Designing a nanobody against Rv0484c

The site on Rv0484c, an uncharacterized oxidoreductase from Mycobacterium tuberculosis, poses a mixed chemical problem. Glycine-rich stretches offer backbone for hydrogen bonding, while charged side chains lie close to greasy ones. A binder must cover the nonpolar surfaces without leaving polar groups stranded.

Target sequence: MTTIGTRKRVAVVTGASSGIGEATARTLAAQGFHVVAVARRADRITALANQIGGTAIVADVTDDAAVEALARALSRVDVLVNNAGGAKGLQFVADADLEHWRWMWDTNVLGTLRVTRALLPKLIDSGDGLIVTVTSIAAIEVYDGGAGYTAAKHAQGALHRTLRGELLGKPVRLTEIAPGAVETEFSLVRFDGDQQRADAVYAGMTPLVAADVAEVIGFVATRPSHVNLDQIVIRPRDQASASRRATHPVR

Starting nanobody (VHH), 125 residues: QVQLVESGGGSVQAGGSLRLSCVASGDIRRFPVVGWFRQAPGKEREGVAALSRLNGLTYYADSVKGRFTVSLDNAKNTVYLQMNSLKPEDTALYYCAADETWDSDYPFDDDDVYWGQGTQVTVSA

This is the structural model for those sequences.
Amino acid sequence: MTTIGTRKRVAVVTGASSGIGEATARTLAAQGFHVVAVARRADRITALANQIGGTAIVADVTDDAAVEALARALSRVDVLVNNAGGAKGLQFVADADLEHWRWMWDTNVLGTLRVTRALLPKLIDSGDGLIVTVTSIAAIEVYDGGAGYTAAKHAQGALHRTLRGELLGKPVRLTEIAPGAVETEFSLVRFDGDQQRADAVYAGMTPLVAADVAEVIGFVATRPSHVNLDQIVIRPRDQASASRRATHPVR
Amino acid sequence: QVQLVESGGGSVQAGGSLRLSCVASGDIRRFPVVGWFRQAPGKEREGVAALSRLNGLTYYADSVKGRFTVSLDNAKNTVYLQMNSLKPEDTALYYCAADETWDSDYPFDDDDVYWGQGTQVTVSA
């Protein structure tokens, strides 16, 4: 009777339908977590959950009610990976679109806040909680056209670091993962019909792949409960900063 | 509000080249992700190539890798698709697409994607 065994630890991953979120969900499932895949698109996370034996929950992190429902649906949370986020527009500051800025703030900053505060009681009650926040080198650097996104990612980092201090004495670890250029899955629902993916063609730099980041998150999630990895910056070898890259011929 | 207008289609013999253009109304810098799709008769629309301005990467369907190149000219508000070594199976209506949003879930997979009207490419044997 398998019910006399142990219950799996639960890992919630936001933005799980593609890219780093999907790879993280697969990595944590392979490490024995029951993964709750959270994203806006039901079809993608349902397929993922079926493949990894996890749970799919549709939620937009910008929707207060959806995030509250997510929290009510879960009896335990051991790991939270805040990965949902995005960028909107690349105009210079002089031509900034305030609706784009509001969207990036609501998605990256308030979205992280909504999910984190909703799940925090369960993370504390787990006795060995972990919060992983996937930011970006945009949380520590700036570049032309990136003002809105870098501002939001810097704020996301500040939120994370503030919470780190507030949780002293509680059994919850906090890690920020700040990736450089990652080959994002370009979802090709329309490439070659259903669900095919386009691979990035190398235009001069070997980017990270989502699995590179997910492996680091998996390492973080399996550290002993007293070990806190505070910030990990991960860049392609050929990328020294957001704006400085070595390029090589593509063929 | 934003309109994308494709041009540069036409008829060409196999092995030939064409360059498609897509002119955006307004500033192309609004679109961190731009790309090209095609629809052959009796088939669903499929992705061909895309460019992300956020990470600087280009993406290509396997069927066109090494033959097609996507590029962008900010000063002209124009996205290009250079098509070399054309084959009859490249015959399709080619659409430009642009997205103001890059997020962790789906570029080009939500209702906020802007589409052009298409330009016909016909490749004869």
């Amino acid at each position: 009777m398998t019910t006399i065994g142990t219950r799996k630890r639960v890992a919630v991953v936001t933005g799980a339908s593609s890219g780093i979120g999907e790879a993280t969900a697969r990595t944590l499932a392979a490490q024995g977590f029951h993964v709750v895949a959270v994203a806006r698109r039901a079809d993608r996370i349902t397929a993922l959950a079926n493949q990894i034996g996890g749970t799919a929950i549709v939620a937009d992190v910008t929707d207060d009610a959806a995030v509250e429902a997510l929290a009510r649906a879960l009896s335990r949370v051991d790991v939270l990976v805040n990965n949902a986020g995005g960028a909107k527009g690349l105009q210079f500051v002089a031509d900034a679109d305030l609706e784009h800025w509001r969207w990036m703030w609501d998605t990256n900053v308030l979205g992280t806040l909504r999910v984190t505060r909703a799940l925090l009681p369960k993370l504390i009650d787990s006795g060995d909680g972990l919060i992983v926040t996937v930011t970006s080198i945009a949380a520590i650097e700036v570049y032309d056209g990136g003002a809105g996104y870098t501002a939001a990612k810097h704020a996301q980092g500040a939120l994370h670091r503030t919470l780190r201090g507030e949780l002293l004495g509680k059994p919850v670890r906090l890690t920020e993962i700040a990736p450089g250029a990652v080959e994002t899955e370009f979802s090709l629902v329309r490439f070659d019909g259903d669900q095919q993916r386009a691979d990035a063609v190398y235009a001069g730099m070997t980017p990270l792949v989502a699995a590179d980041v997910a492996e680091v998150i998996g390492f973080v999630a399996t550290r002993p409960s007293h070990v806190n990895l505070d910030q990990i910056v991960i860049r392609p070898r050929d990328q020294a900063s957001a704006s400085r890259r070595a390029t090589h011929p593509v063929r | 509000q934003v309109q994308l207008v494709e041009s540069g289609g036409g008829s060409v013999q196999a092995g030939g080249s064409l360059r498609l253009s897509c002119v955006a109304s307004g500033d192309i810098r609004r679109f961190p992700v731009v790309g090209w799709f095609r629809q052959a008769p009796g088939k669903e629309r499929e992705g061909v190539a895309a460019l992300s301005r956020l990470n600087g990467l280009t993406y290509y369907a396997d069927s066109v890798k090494g033959r097609f190149t996507v590029s962008l000219d900010n000063a002209k508000n124009t996205v290009y698709l250079q098509m070399n070594s054309l084959k009859p199976e490249d015959t399709a209506l080619y659409y430009c697409a642009a997205d103001e949003t890059w997020d962790s879930d789906y570029p080009f997979d939500d209702d906020d994607v802007y589409w052009g009207q298409g330009t016909q490419v016909t490749v004869s044997a």

All structures and effects here come from a prediction model, not from measurement, and real binding may differ. Numbering runs sequentially along each chain, with no antibody scheme. Each step mutates the running best, initially the starting nanobody.

1. Would the variant with E to L at position 100 bind more weakly than the running best, or more strongly? Far more weakly, the model predicts. This CDR3 glutamate makes a backbone hydrogen bond with target G89, but with leucine the binder cannot be placed reliably. Leucine has the same backbone groups, so the acidic side chain probably matters. The mutation is dropped.

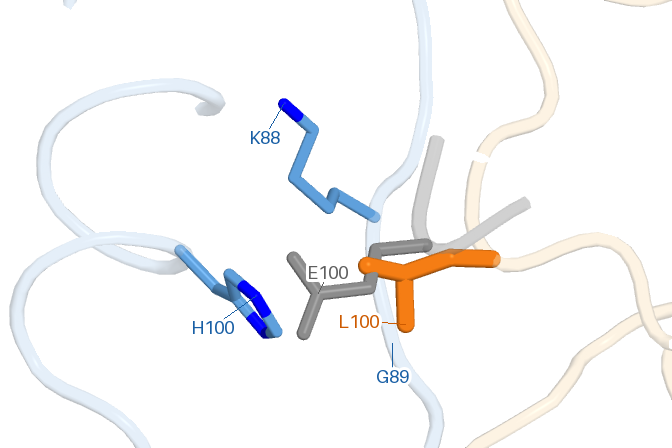
E to L at position 100 beside target K88, G89 and H100, with the old side chain gray, the new one orange and target residues blue. In every panel, a dashed line is a polar contact in that particular model; some don't hold up in repeat predictions, and the text doesn't count them.

2. How does R to N at position 53 change affinity? Predicted affinity stays about level. Either CDR2 side chain rests against target L90, suggesting that this contact needs no positive charge. Binder N55 loses its hydrogen bond to the backbone of target V182, and the running best stands.

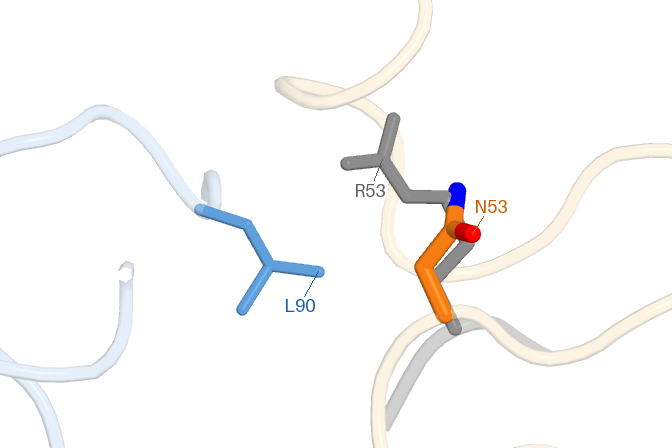
R to N at position 53, with target L90.

3. Does binding get worse or better with R to S at position 29 and T to V at position 101? Worse, in the prediction. In CDR1, serine gives up the backbone hydrogen bond to target L90, which binder R30 takes over while losing its salt bridge to target D97. In CDR3, valine still packs against target W103 but lacks the hydroxyl that bonds to target K88. Either mutation could be responsible, and neither is kept.

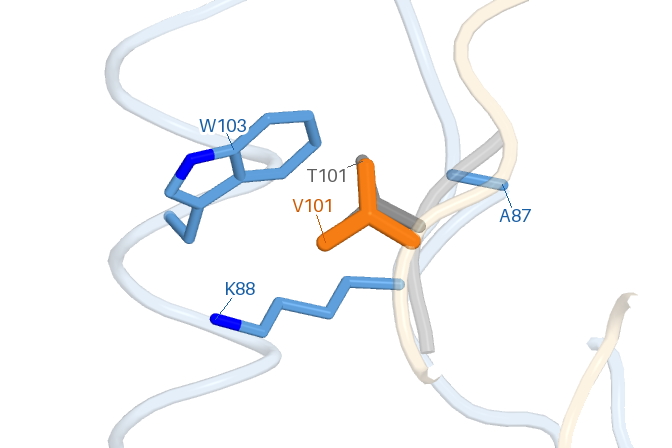
T to V at position 101, with target A87, K88 and W103.

4. Should I expect R to I at position 30 to leave binding intact, or change it? Expect it to stay roughly intact. This CDR1 residue trades its salt bridge with target D97 for packing against target Q91, and replaces binder R29 as the backbone partner of target L90. The gains and losses may cancel, and arginine stays.

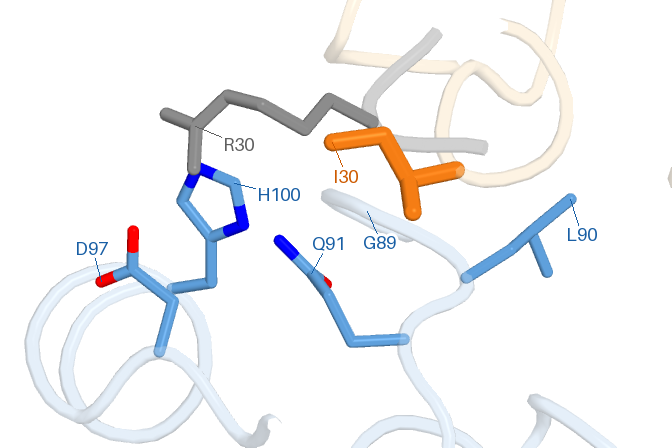
R to I at position 30, with target G89, L90, Q91, D97 and H100.

5. What effect do D to S at position 103 and Y to G at position 106 have on affinity? Predicted affinity increases. These CDR3 mutations remove a salt bridge to target R40 and aromatic packing against target R41 and R44, and both replacements only graze the target. Binder S104 now packs against target G15, so smaller residues may let the loop settle closer. Neither mutation can be credited alone, and both enter the running best.

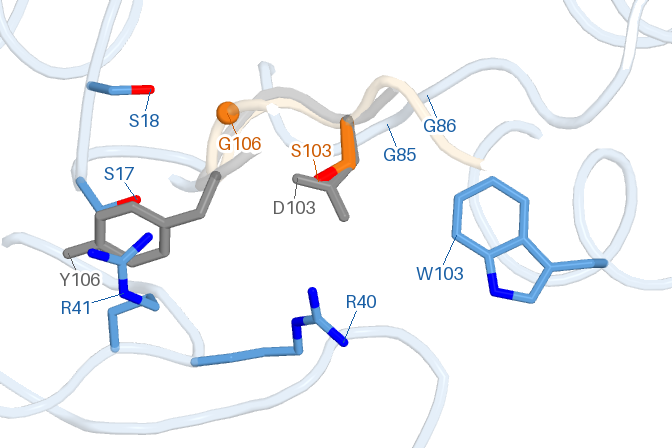
D to S at position 103 and Y to G at position 106, with target S17, S18, R40, R41, G85, G86 and W103.

6. Would D to N at position 109 hurt the binder's grip? No, modelled binding holds about steady. The CDR3 salt bridge to target R41 becomes a hydrogen bond. The binder also shifts, and its D110 pairs with target R40, which may make up for the lost charge. The mutation is not adopted.

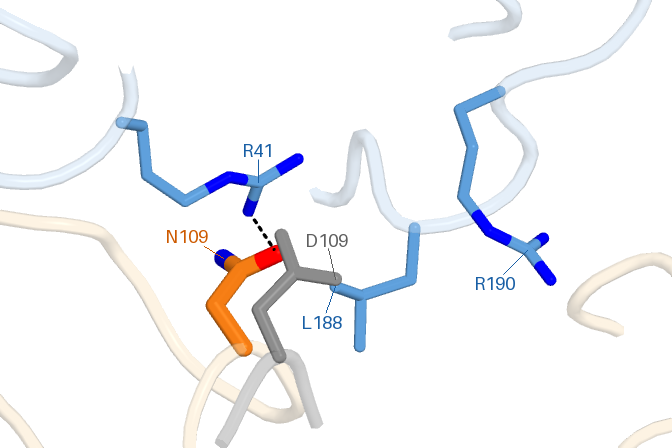
D to N at position 109, with target R41, L188 and R190.

7. On the current running best, would E to L at position 100 bind more weakly or more strongly? Far more weakly, again by prediction. Glutamate holds its backbone bond to target G89, whereas leucine yields no trustworthy complex. A greasy side chain plausibly suits the neighborhood of positively charged target K88 poorly. Glutamate stays.

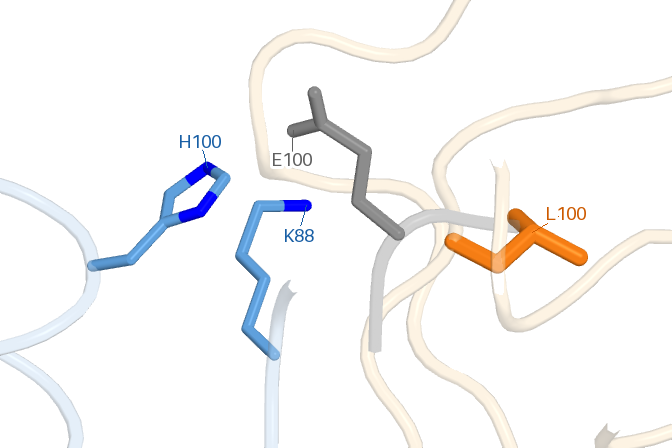
E to L at position 100, with target K88 and H100.

8. How do R to K at position 29 and Y to T at position 59 change affinity? The model shows little change. Lysine keeps the backbone bond to target L90 but loses packing against target F92. In CDR2, threonine touches target F186 as tyrosine does. The binder shifts position, but those retained contacts may be enough. Neither mutation is carried forward.

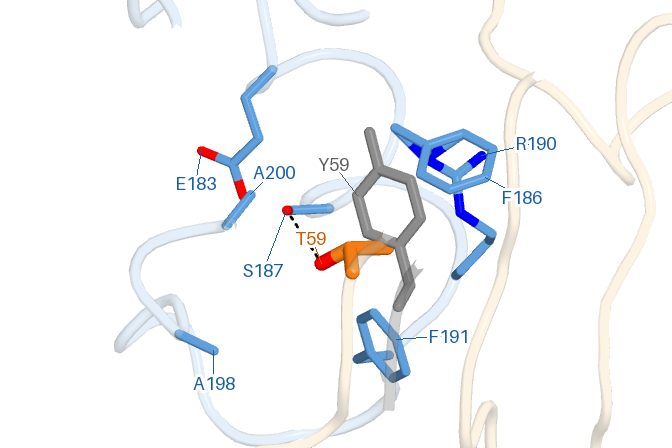
Y to T at position 59, with target E183, F186, S187, R190, F191, A198 and A200.

9. Is binding worse or better with R to L at position 30 and N to W at position 55? Neither, going by the prediction. Leucine gives up the salt bridge to target D97 and the packing against target Q91. The CDR2 tryptophan keeps the backbone bond to target R245 and spreads over target I137, A181 and A242. Added nonpolar contact may offset the losses, and the running best is unchanged.

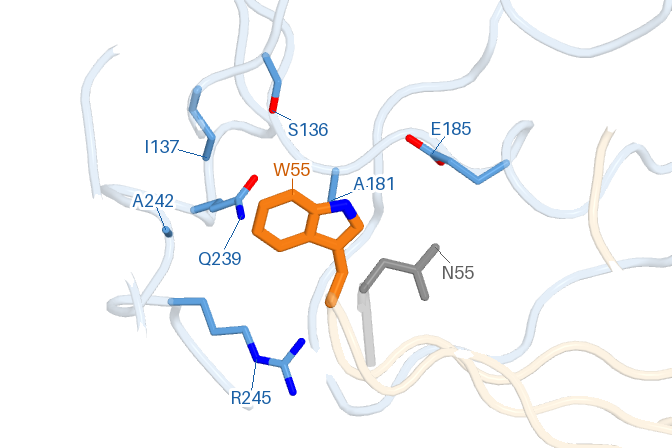
N to W at position 55, with target S136, I137, A181, E185, Q239, A242 and R245.

10. Should I expect P to V at position 32 to preserve binding, or alter it? Expect a change for the better. Proline in CDR1 packs only against target G89, while valine also reaches target K88 and L90. Binder L54 gains contact with target A87, and binder W102 with target F186. A branched nonpolar side chain, free of proline's ring constraint, seems to fit this strand and loop better. Valine joins the running best.

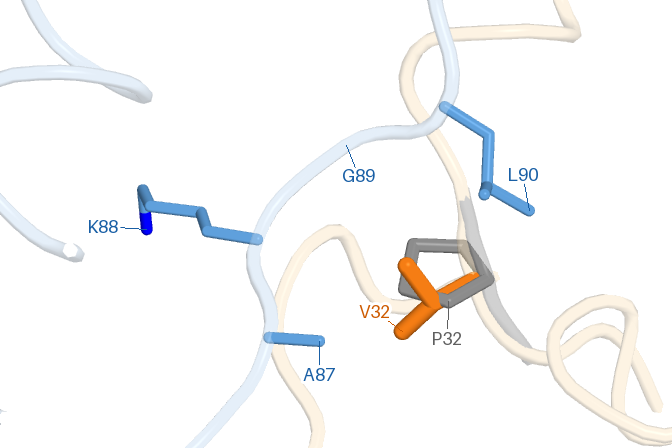
P to V at position 32, with target A87, K88, G89 and L90.

11. What do S to K at position 103 and S to T at position 104 do to affinity? Computed affinity decreases. Lysine packs against target R40 and W103, but puts a positive charge beside that arginine. Threonine keeps the backbone bonds to target S18 and G85, yet loses serine's additional hydrogen bond to G85 and its packing against target G15. Repulsion, crowding or both could explain this, and both CDR3 serines stay.

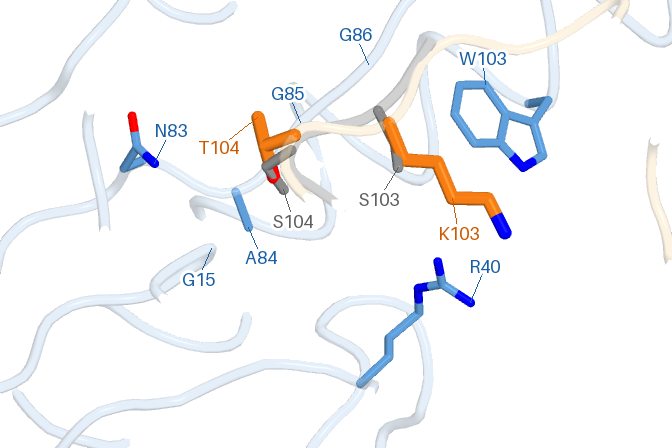
S to K at position 103 and S to T at position 104, with target G15, R40, N83, A84, G85, G86 and W103.

12. Would S to D at position 52 and W to L at position 102 hurt the grip? No, they are predicted to improve it. The CDR2 serine has no stable contact, whereas aspartate hydrogen-bonds to target T184. In CDR3, leucine keeps the backbone bond to target A87 but gives up packing against target F186. Binder L54, N55 and Y59 gain contact with target Y149, A181 and E183, respectively, though some other packing is lost. CDR2 may seat better, but the mutations' separate contributions are unknown. Both are carried forward.

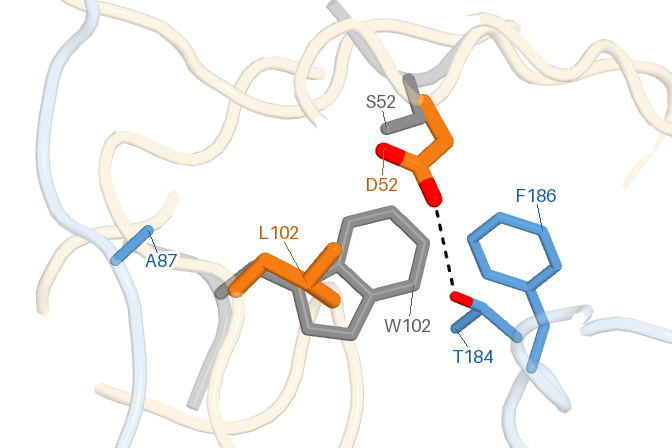
S to D at position 52 and W to L at position 102, with target A87, T184 and F186.

13. Would the variant with R to S at position 29 and R to T at position 53 bind more weakly or more strongly? More weakly, the model suggests. Serine keeps the backbone bond to target L90 but no longer packs against target Q91 and F92, and threonine hardly reaches L90. Thinner coverage of this target loop is a plausible cause. Both arginines remain.

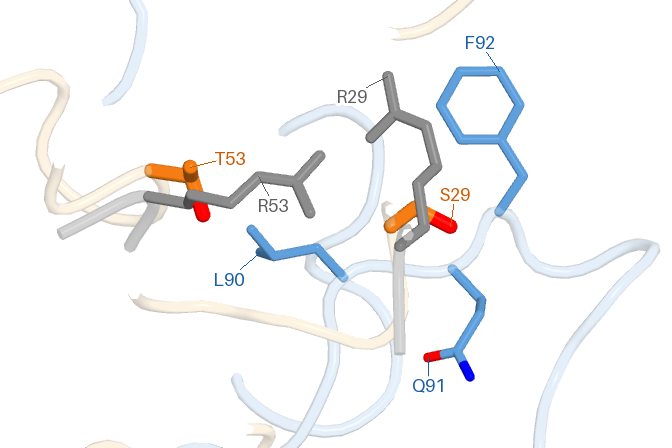
R to S at position 29 and R to T at position 53, with target L90, Q91 and F92.

14. How do R to S at position 29 and T to I at position 58 change affinity? They leave predicted affinity about the same. Serine retains contact with target L90 and Q91, losing F92. In CDR2, threonine only brushes the target, whereas isoleucine makes a backbone bond with target V201. Either that compensates, or serine is tolerated and its partner mutations caused the declines in steps 3 and 13. The running best stands.

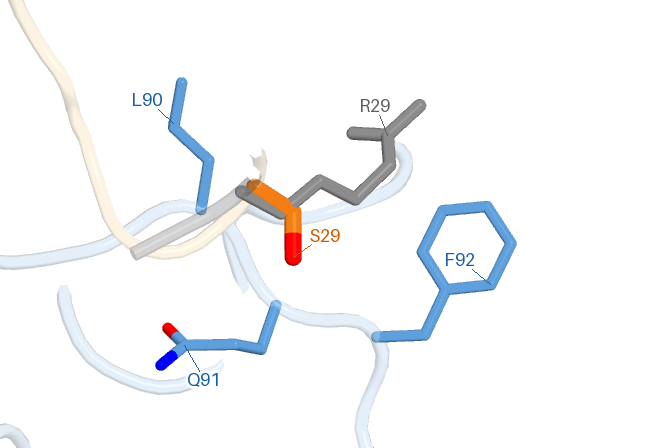
R to S at position 29, with target L90, Q91 and F92.

15. Does binding get worse or better with S to I at position 104 and D to T at position 112? Worse, according to the model. Isoleucine keeps the backbone bonds but has no hydroxyl to offer target G85. Threonine removes a CDR3 salt bridge to target K88, and binder E100 loses its own bridge to that lysine. Either polar loss could matter, and both mutations are discarded.

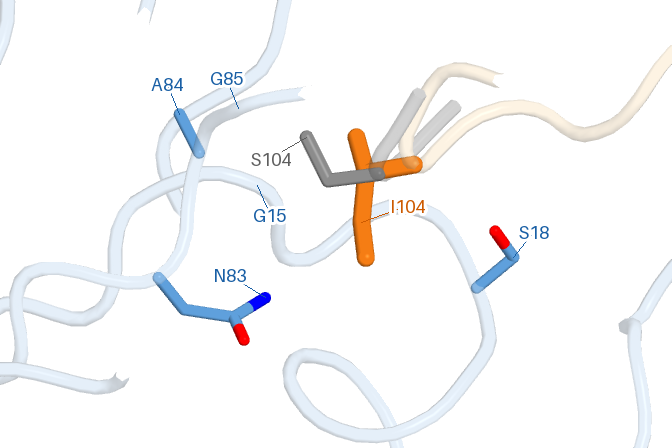
S to I at position 104, with target G15, S18, N83, A84 and G85.

16. Should I expect L to I at position 54 and T to F at position 58 to leave binding intact? Yes, predicted binding is much the same. Isoleucine loses leucine's packing against target A87 and Y149, while phenylalanine only skims target V201 and Y202. The contacts do not explain why the lost CDR2 packing costs so little. Neither mutation is kept.

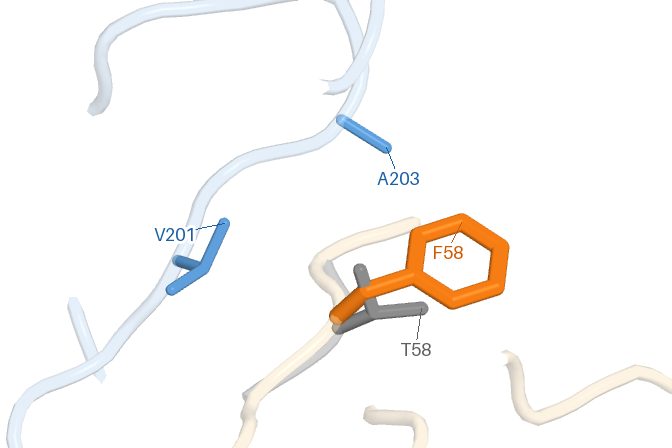
T to F at position 58, with target V201 and A203.

The best design overall comes from step 12. It carries P to V at position 32, S to D at 52, W to L at 102, D to S at 103 and Y to G at 106. It is predicted to bind far better than the start, with a confidently modelled interface.

Final sequence: QVQLVESGGGSVQAGGSLRLSCVASGDIRRFVVVGWFRQAPGKEREGVAALDRLNGLTYYADSVKGRFTVSLDNAKNTVYLQMNSLKPEDTALYYCAADETLSSDGPFDDDDVYWGQGTQVTVSA

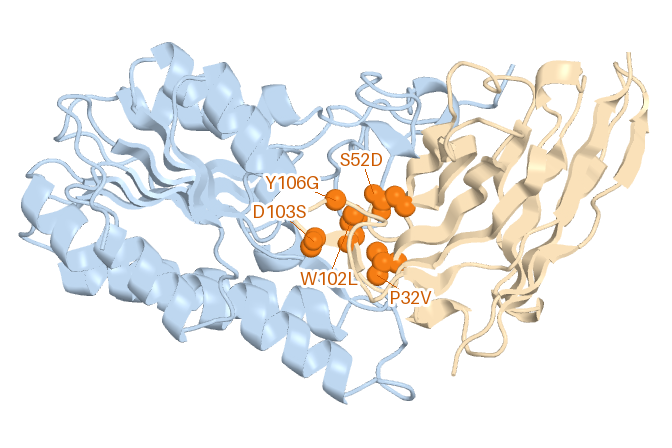
The final complex, with the target pale blue, the binder pale orange and side chains that differ from the start as orange spheres.

The predictions favor a binder that grips the target's G85 to L90 stretch through backbone hydrogen bonds at positions 29, 100, 102 and 104. Around target K88 they favor acidic residues at binder positions 100 and 112, a hydroxyl at 101 and valine at 32. Near target G15, S18 and R40 they favor small residues, serine at 103 and 104 and glycine at 106, with binder D105 pairing with R40. Binder D52 bonds to target T184, while binder A50, Y59, P107 and F108 cover target F186. Binder positions 30, 58 and 109 appear more forgiving.

The clearest thing to avoid is leucine at position 100. Less certainly, since these mutations come only in pairs, the predictions disfavor lysine at 103, branched side chains at 104, threonine at 53, and losing the hydroxyl at 101 or the charge at 112.